A tyrosine flanked by other aromatic side chains marks the middle of a largely helical site on the flagellar protein FliJ. The binder set against it is a 64-residue minibinder with two helices joined by a loop. All structures and binding outcomes described here are computed predictions, and none has been measured experimentally.

Target sequence: MTSAALEILTDLAREARDKAGQLLASDRRNQHQIEQQQELLLNYRAEYAQQLQDLMMAGIDPVTLQNYRQFLMSLDDSILQASRALHQQTQKVKQSQNQWQQEQKKLSSFTTLNDRRAAAERVKENRKEQRLNDEFASQRHGRSTGLSLVKPENKD

Starting binder: MTVEQVEAQLRVARRLERDLFELMRKTADLPAQNRKLSDSLPINQRKIPRLERNLERAKRAAAQ

The two are predicted to dock like this:
């Protein structure tokens, strides 16, 4: 695989990871909103359940009892639906998190390969420079010159 | 039924209406939950005119 091809694949993997990260963040925000709304419904339910209990102990009239029961039934229905929405959204967050983790693993694999290739090229380049420096020093000794010359390979 | 009893019933109905509106506003992004609350609101609202008539009747009886 060429260095240019590996770099393209790494860039594509980074874009996929970033896109998955944006989706995960959006799914987590939606999850938090549903949690806050469920907490609100639960707080109202607890408050009105306590009020009803207090009234029943003190003596409650049938009209007030019916109003509290009807309101609490509506809250319980809404809490059930919020719980279902939260469960579904939690599964979405799980899926988005798994997708991000897979894209991050793929990206890490490509960056590891890039780092290994770059390190191998530096070792090869250092060996090449050492051989050229040794040969250049030998040629300069044998040909003798008073000038210190750093030369690209020139042709005429 | 006394004026005080009907006034207490009416206070409860009005508080429930206020809290249903607040819950509907705060859960507007969750249409399923909002529909359950939205269905409950007209039922509770219909009780208010009935309780108001009962209060007026109780006040007239107390003035006798």
């Amino acid at each position: 695989m060429t260095s240019a091809a590996l770099e393209i694949l790494t860039d594509l993997a980074r874009e996929a990871r970033d896109k998955a990260g944006q989706l995960l963040a959006s799914d987590r925000r939606n999850q938090h909103q549903i949690e806050q709304q469920q907490e609100l419904l639960l707080n109202y339910r607890a408050e009105y359940a306590q009020q009803l209990q207090d009234l029943m102990m003190a003596g409650i009239d049938p009209v007030t009892l019916q109003n509290y029961r009807q309101f609490l039934m509506s809250l319980d229905d809404s809490i059930l639906q919020a719980s279902r929405a939260l469960h579904q959204q939690t599964q979405k967050v799980k899926q988005s998190q798994n997708q991000w983790q897979q894209e991050q693993k793929k990206l890490s694999s490509f960056t590891t390969l890039n780092d290994r290739r770059a390190a191998a090229e530096r070792v090869k380049e250092n060996r090449k420079e050492q051989r050229l420096n040794d040969e250049f020093a030998s040629q300069r000794h044998g040909r003798s010159t008073g000038l210190s010359l750093v030369k690209p390979e020139n042709k005429d | 039924m006394t004026v005080e009893q009907v006034e207490a019933q009416l206070r409860v109905a009005r508080r429930l209406e206020r809290d249903l509106f607040e819950l509907m506003r705060k859960t507007a992004d969750l249409p399923a939950q909002n529909r359950k609350l939205s269905d409950s609101l007209p039922i509770n609202q219909r009780k208010i005119p009935r309780l108001e008539r009962n209060l007026e009747r109780a006040k007239r009886a107390a003035a006798q």

That tyrosine is the target's Tyr48, and its neighbours are Tyr44, Tyr68 and Phe71. The binder's first helix lies across these rings, while its second follows a more polar stretch that includes the target's Ser74, Ser78 and Gln81. Each mutant is compared with the template, the best design so far, which at first is the starting binder.

## Asp19→Asn

The mutation Asp19→Asn, in the binder's first helix, ranks far worse than the template. The aspartate rests against the target's Tyr44 and Tyr48 and hydrogen-bonds to the latter, whereas the mutant cannot be placed reliably. Asparagine has almost the same shape, which suggests that the charged carboxylate is the better partner for the tyrosine hydroxyl in this template.

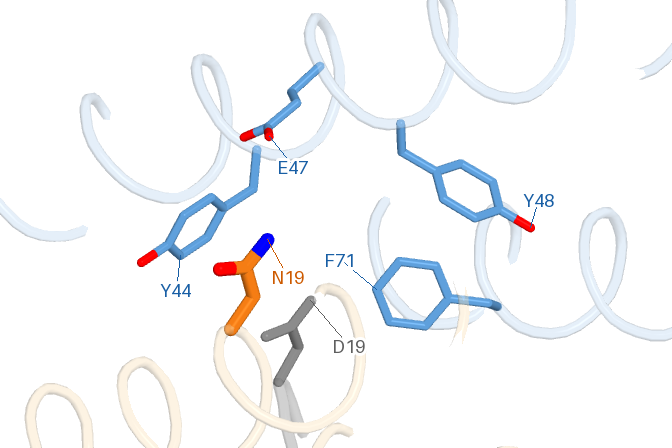
Asp19→Asn, with the old side chain in gray, the new one in orange and the target's Tyr44, Glu47, Tyr48 and Phe71 in blue. The close-ups each come from a single predicted structure, whose polar contacts are dashed; some don't hold up in repeat predictions, and the text doesn't count them.

## Asp19→Met

At the same position, Asp19→Met is predicted to diminish binding sharply. Again no dependable arrangement of the complex emerges. Methionine often sits well against aromatic rings, but it is a poor hydrogen-bond acceptor and probably cannot replace the link to the target's Tyr48.

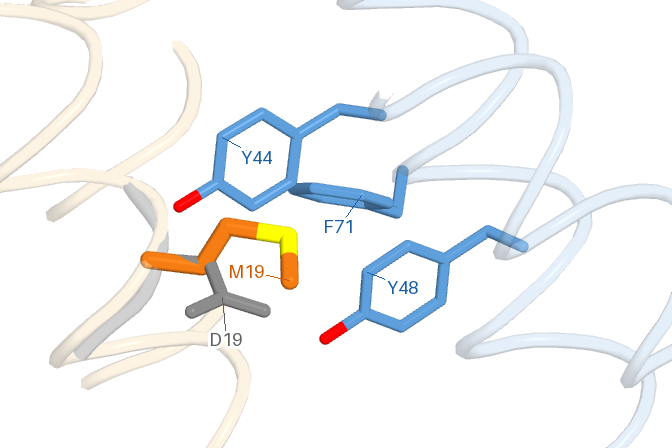
Asp19→Met, laid onto the template's pose beside the target's Tyr44, Tyr48 and Phe71.

## Leu16→Ile

With Leu16→Ile, one turn earlier in the helix, the modelled interaction gets much stronger. Both side chains touch the target's Tyr48, Asn67 and Phe71, so the contacts do not explain the gain. Isoleucine branches closer to the backbone and may fill this space more snugly. The mutant becomes the template.

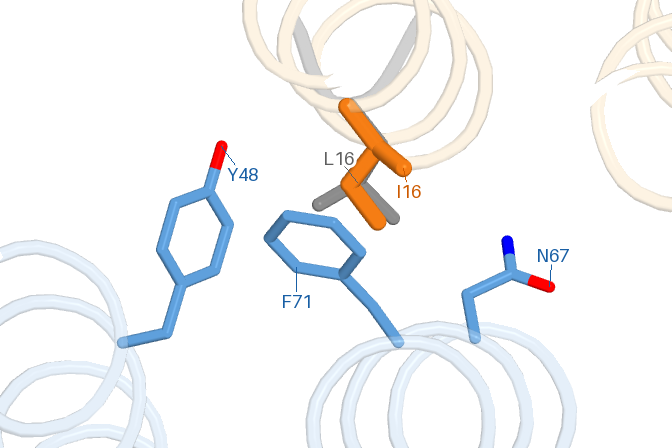
Leu16→Ile among the target's Tyr48, Asn67 and Phe71.

## Glu22→Tyr

Further along the first helix, Glu22→Tyr ranks better. The glutamate only grazes the target's Tyr44, while the tyrosine lies against both Tyr44 and Leu40. An aromatic ring plausibly covers this nonpolar patch better than a carboxylate, which is costly to remove from water. Tyr22 joins Ile16 in the template.

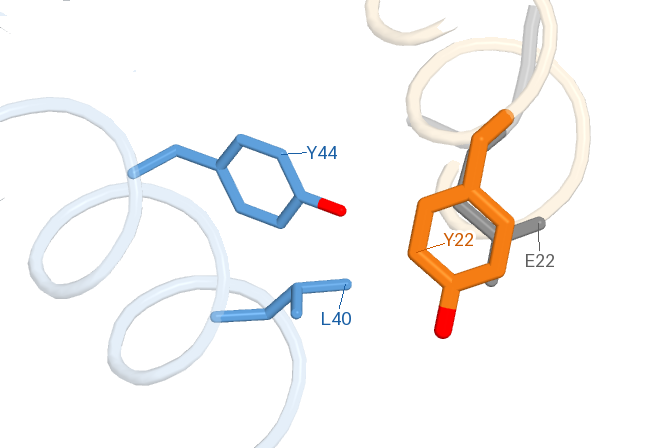
Glu22→Tyr next to the target's Leu40 and Tyr44.

## Leu37→Val

In the binder's second helix, Leu37→Val greatly weakens the modelled interaction. Leucine reaches the target's Ser78, but with valine the binder has no well-defined position. The shorter side chain may leave a gap, and valine is also less at home in a helix. Leu37 stays.

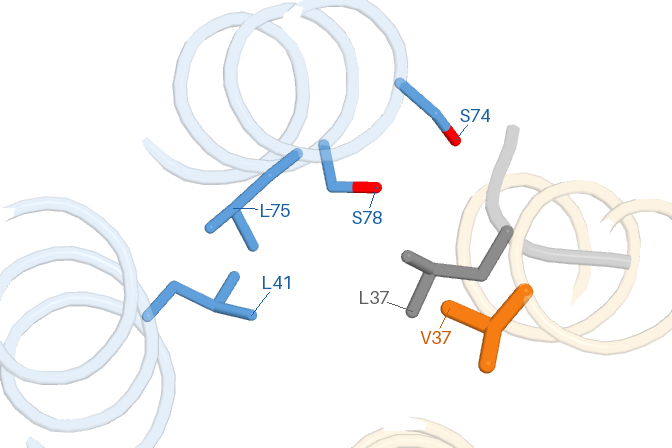
Leu37→Val with the target's Leu41, Ser74, Leu75 and Ser78.

## Gln9→Tyr

Gln9→Tyr, early in the first helix, ranks far below the template. Like the glutamine, the tyrosine hydrogen-bonds to Asp61 in a target loop and touches both Asp61 and Val63. These unchanged contacts leave the loss unexplained, although a rigid ring may be harder to accommodate than a flexible amide side chain.

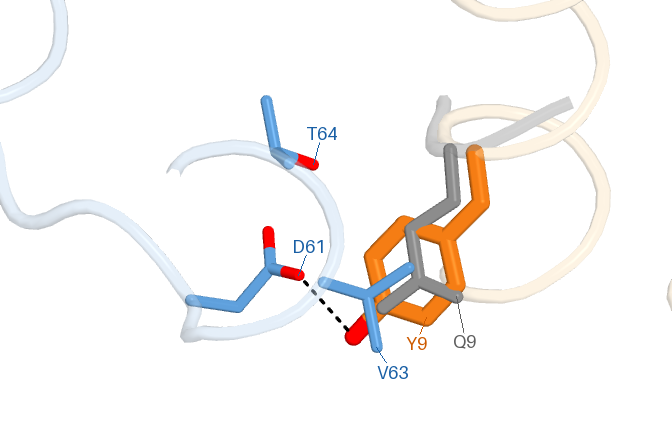
Gln9→Tyr near the target's Asp61, Val63 and Thr64.

## Arg15→Leu

The first-helix mutation Arg15→Leu is predicted to diminish binding greatly. Arginine forms hydrogen bonds with the target's Gln51 and Tyr68, and leucine trades these for nonpolar contact with Tyr48. The long polar side chain appears to be worth more here than added hydrophobic surface, and it is retained.

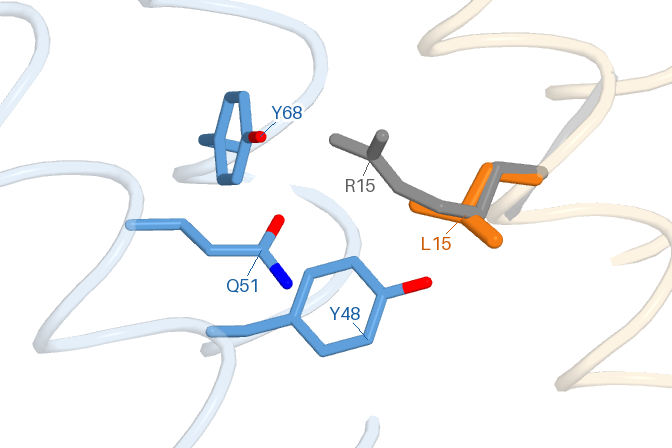
Arg15→Leu alongside the target's Tyr48, Gln51 and Tyr68.

## Leu37→Arg

Back in the second helix, Leu37→Arg ranks much worse. Arginine gives up the leucine's contact with the target's Ser78 and finds no lasting partner. The binder's Gln33 also loses its backbone hydrogen bond to Ser78, and Lys36 no longer touches that serine. A new salt bridge from Lys36 to the target's Asp77, and contact between the binder's Thr27 and the target's Gln37, do not compensate. Together with the valine result, this suggests that position 37 needs both leucine's reach and its nonpolar character.

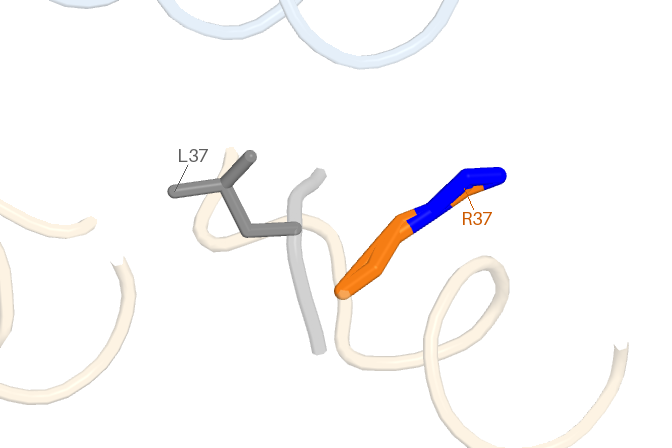
Leu37→Arg, with the old binder laid onto the new pose and no target residue near enough to be drawn.

## Asp19→His

On the template carrying Ile16 and Tyr22, Asp19→His makes the modelled interaction far weaker. The aspartate's contacts with the target's Tyr44 and Tyr48 give way to a complex too uncertain to interpret. Histidine can form hydrogen bonds, but in this setting its bulkier ring seems unable to stand in for the carboxylate.

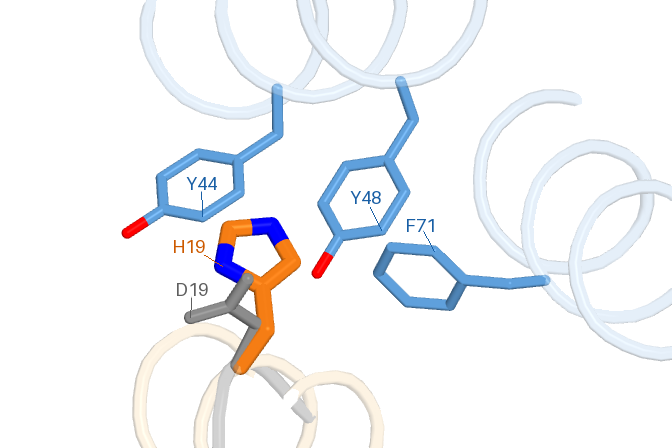
Asp19→His, superimposed on the template's pose with the target's Tyr44, Tyr48 and Phe71.

## Ile16→Phe

Ile16→Phe brings a large drop in predicted binding. The ring keeps the isoleucine's contacts with the target's Tyr48, Asn67 and Phe71 and adds Tyr68, while the binder's Arg15 now leans on Tyr48. Elsewhere, however, the binder's Gln9, Ala32 and Lys36 lose their packing against the target's Asp61, Gln81 and Ser78, respectively. A larger residue at the centre may wedge the outer parts of the interface apart.

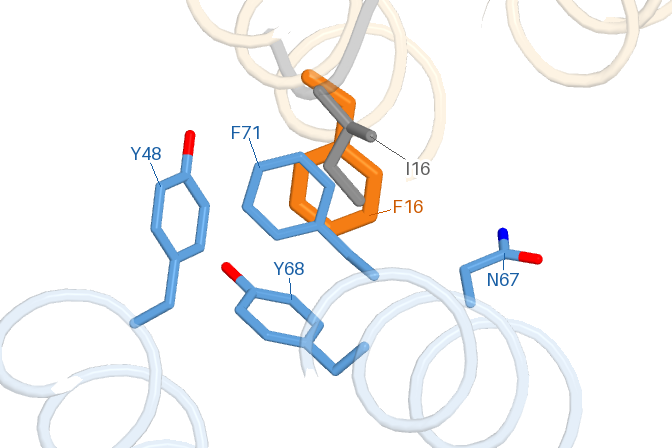
Ile16→Phe among the target's Tyr48, Asn67, Tyr68 and Phe71.

## Ile16→Trp

The Ile16→Trp mutant ranks far worse as well. Where isoleucine nestles against the target's Tyr48, Asn67 and Phe71, tryptophan leaves the binder without a credible placement. This fits the idea that the space has a size limit, and Ile16 remains.

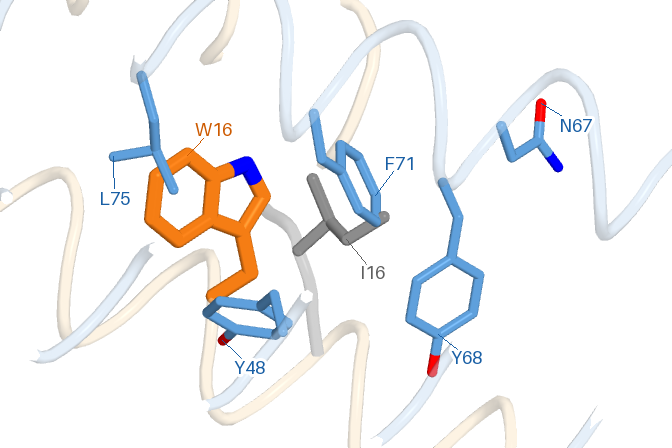
Ile16→Trp with the target's Tyr48, Asn67, Tyr68, Phe71 and Leu75.

## Gln33→Val

Near the start of the binder's second helix, Gln33→Val is predicted to boost binding. Glutamine touches the target's Leu41, Ser78 and Ala82 and has a backbone hydrogen bond with Ser78. Valine loses that bond and the contact with Leu41, keeps its packing against Ser78 and Ala82, and gains Gln81. A compact nonpolar group may suit the surface around these small serine and alanine side chains better than a long amide does. Val33 is carried forward.

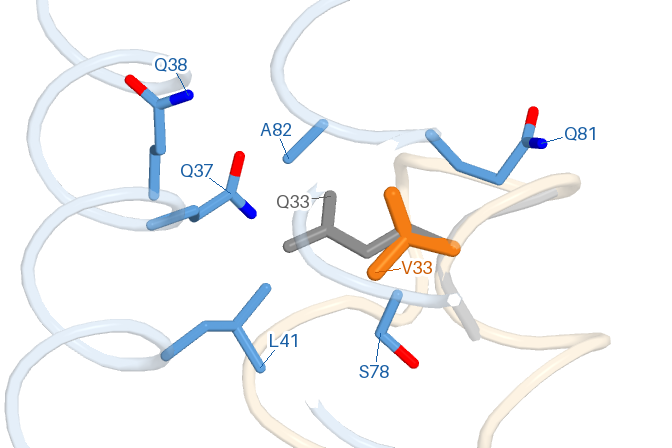
The binder's Gln33→Val with the target's Gln37, Gln38, Leu41, Ser78, Gln81 and Ala82.

## Asp19→His with Val33

Repeated on the new template, Asp19→His leaves the ranking about the same. Histidine now reproduces the aspartate's contacts, lying against the target's Tyr44 and Tyr48 and hydrogen-bonding to Tyr48. Only Val33 distinguishes this mutant from the earlier histidine mutant, so a better-seated second helix may make position 19 more forgiving, though variability in the prediction could also contribute. The template keeps Asp19.

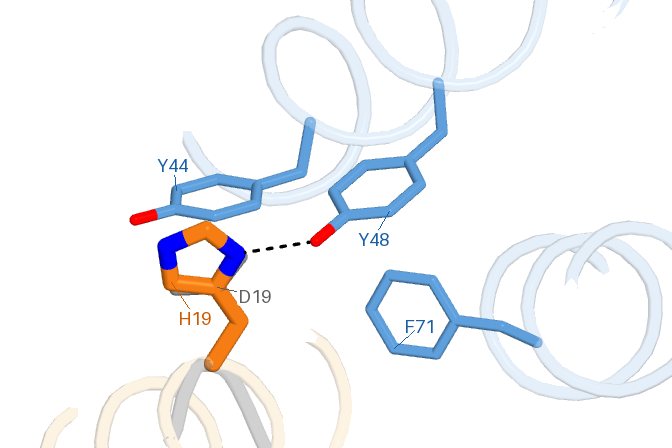
Asp19→His on the Val33 template, beside the target's Tyr44, Tyr48 and Phe71.

## Asp29→Thr

In the binder's loop, Asp29→Thr has little effect on predicted binding. Aspartate hydrogen-bonds to the target's Gln33 and Gln37, and threonine keeps only the bond to Gln37. The other bond appears dispensable, perhaps because water readily replaces it. Asp29 is retained.

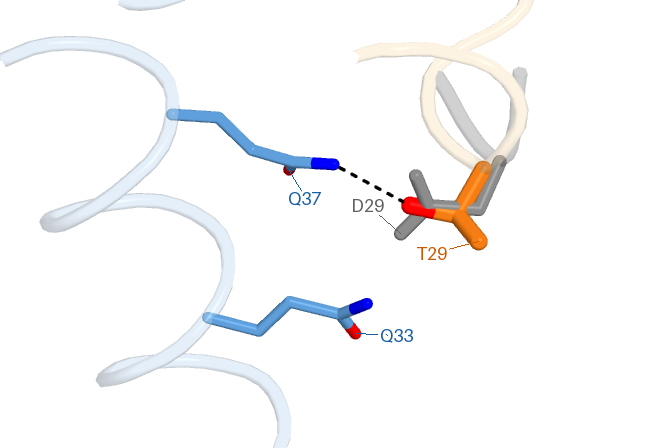
Asp29→Thr near the target's Gln33 and Gln37.

## Ser40→Val

With Ser40→Val in the second helix, the modelled interaction holds roughly steady. A hydrogen bond to the target's Ser74 is exchanged for packing against Gln70 and Ser74, and the binder's Lys36 gains a backbone hydrogen bond with Ser74. The gains and the loss seem to cancel, and the template is unchanged.

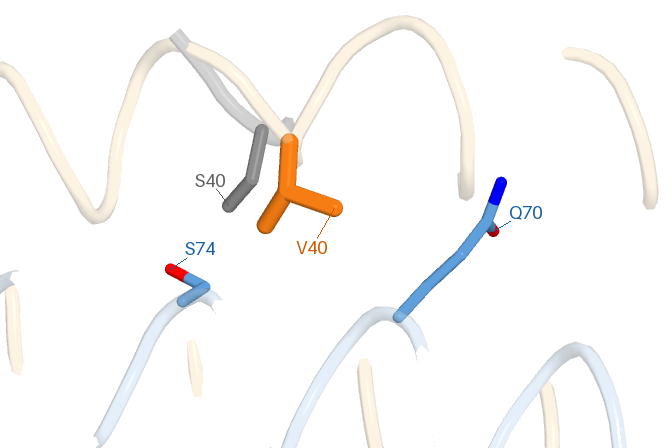
Ser40→Val next to the target's Gln70 and Ser74.

## Ala32→Tyr

Ala32→Tyr, early in the second helix, ranks about level with the template. Either residue touches only the target's Gln81. The much larger ring finds no further partner and presumably points mostly into solvent, so Ala32 stays.

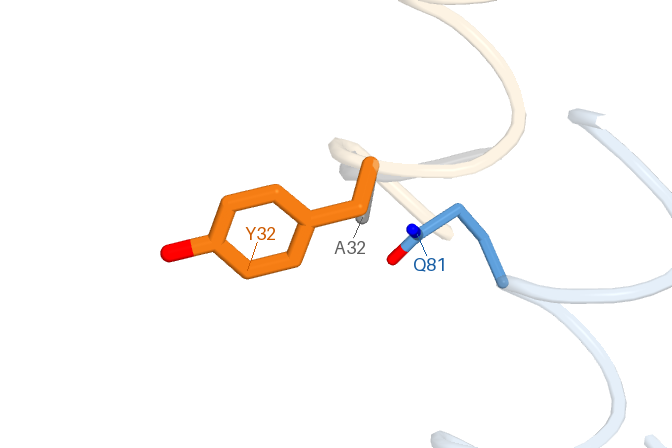
Ala32→Tyr beside the target's Gln81.

## Ala13→Ser

In the first helix, Ala13→Ser is predicted neither to boost nor to diminish binding appreciably. Alanine scarcely reaches the target's Asn67, whereas serine hydrogen-bonds to it. The new bond may only repay the cost of taking both polar groups out of water, and the mutation is not kept.

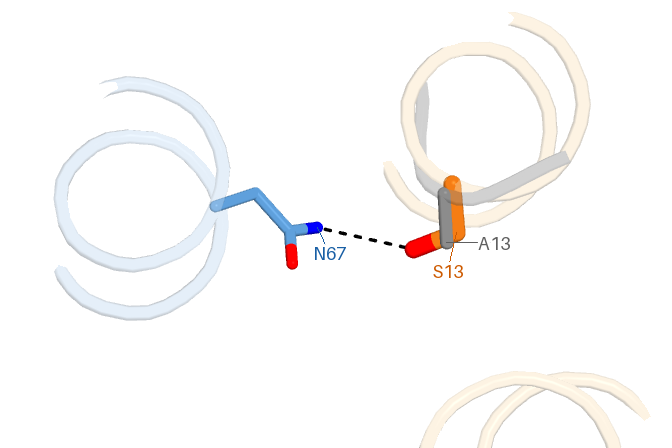
Ala13→Ser near the target's Asn67.

## The best design and what the site favors

The best design carries Leu16→Ile, Glu22→Tyr and Gln33→Val. It ranks far better than the starting binder, and its interface is predicted with confidence.

Final binder: MTVEQVEAQLRVARRIERDLFYLMRKTADLPAVNRKLSDSLPINQRKIPRLERNLERAKRAAAQ

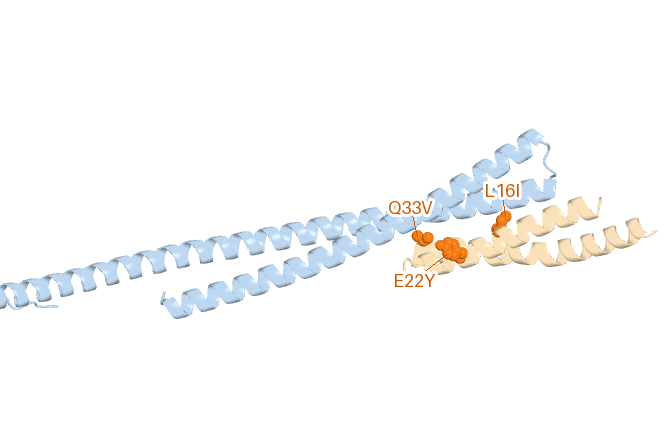
The whole final complex, with the target in pale blue, the binder in pale orange and the side chains from Leu16→Ile, Glu22→Tyr and Gln33→Val as orange spheres.

The predictions favor a first helix that fits closely over the target's aromatic cluster. Binder position 16 does best with isoleucine against the target's Tyr48, Asn67 and Phe71. Position 19 calls for a hydrogen-bond partner for Tyr48, with aspartate the dependable choice and histidine tolerated only alongside Val33. A tyrosine at position 22 extends the cover over the target's Leu40 and Tyr44. The binder's Val12, Leu20 and Leu23 complete this nonpolar face, although no mutant tests them. Glutamine is preferred to tyrosine at position 9, and arginine to leucine at 15, even though Arg15 is not among the final complex's main contacts.

On the second helix, the predictions favor modest aliphatic side chains around the target's Ser78, namely valine at 33 and leucine at 37. Binder positions 13, 29, 32 and 40 each accept the one alternative tried, without benefit. The changes to avoid are large rings at 16, asparagine or methionine at 19, and a shorter or charged residue at 37. Extra bulk or an extra hydrogen bond does not in itself improve predicted binding to this site, where the fit of each side chain appears to matter more.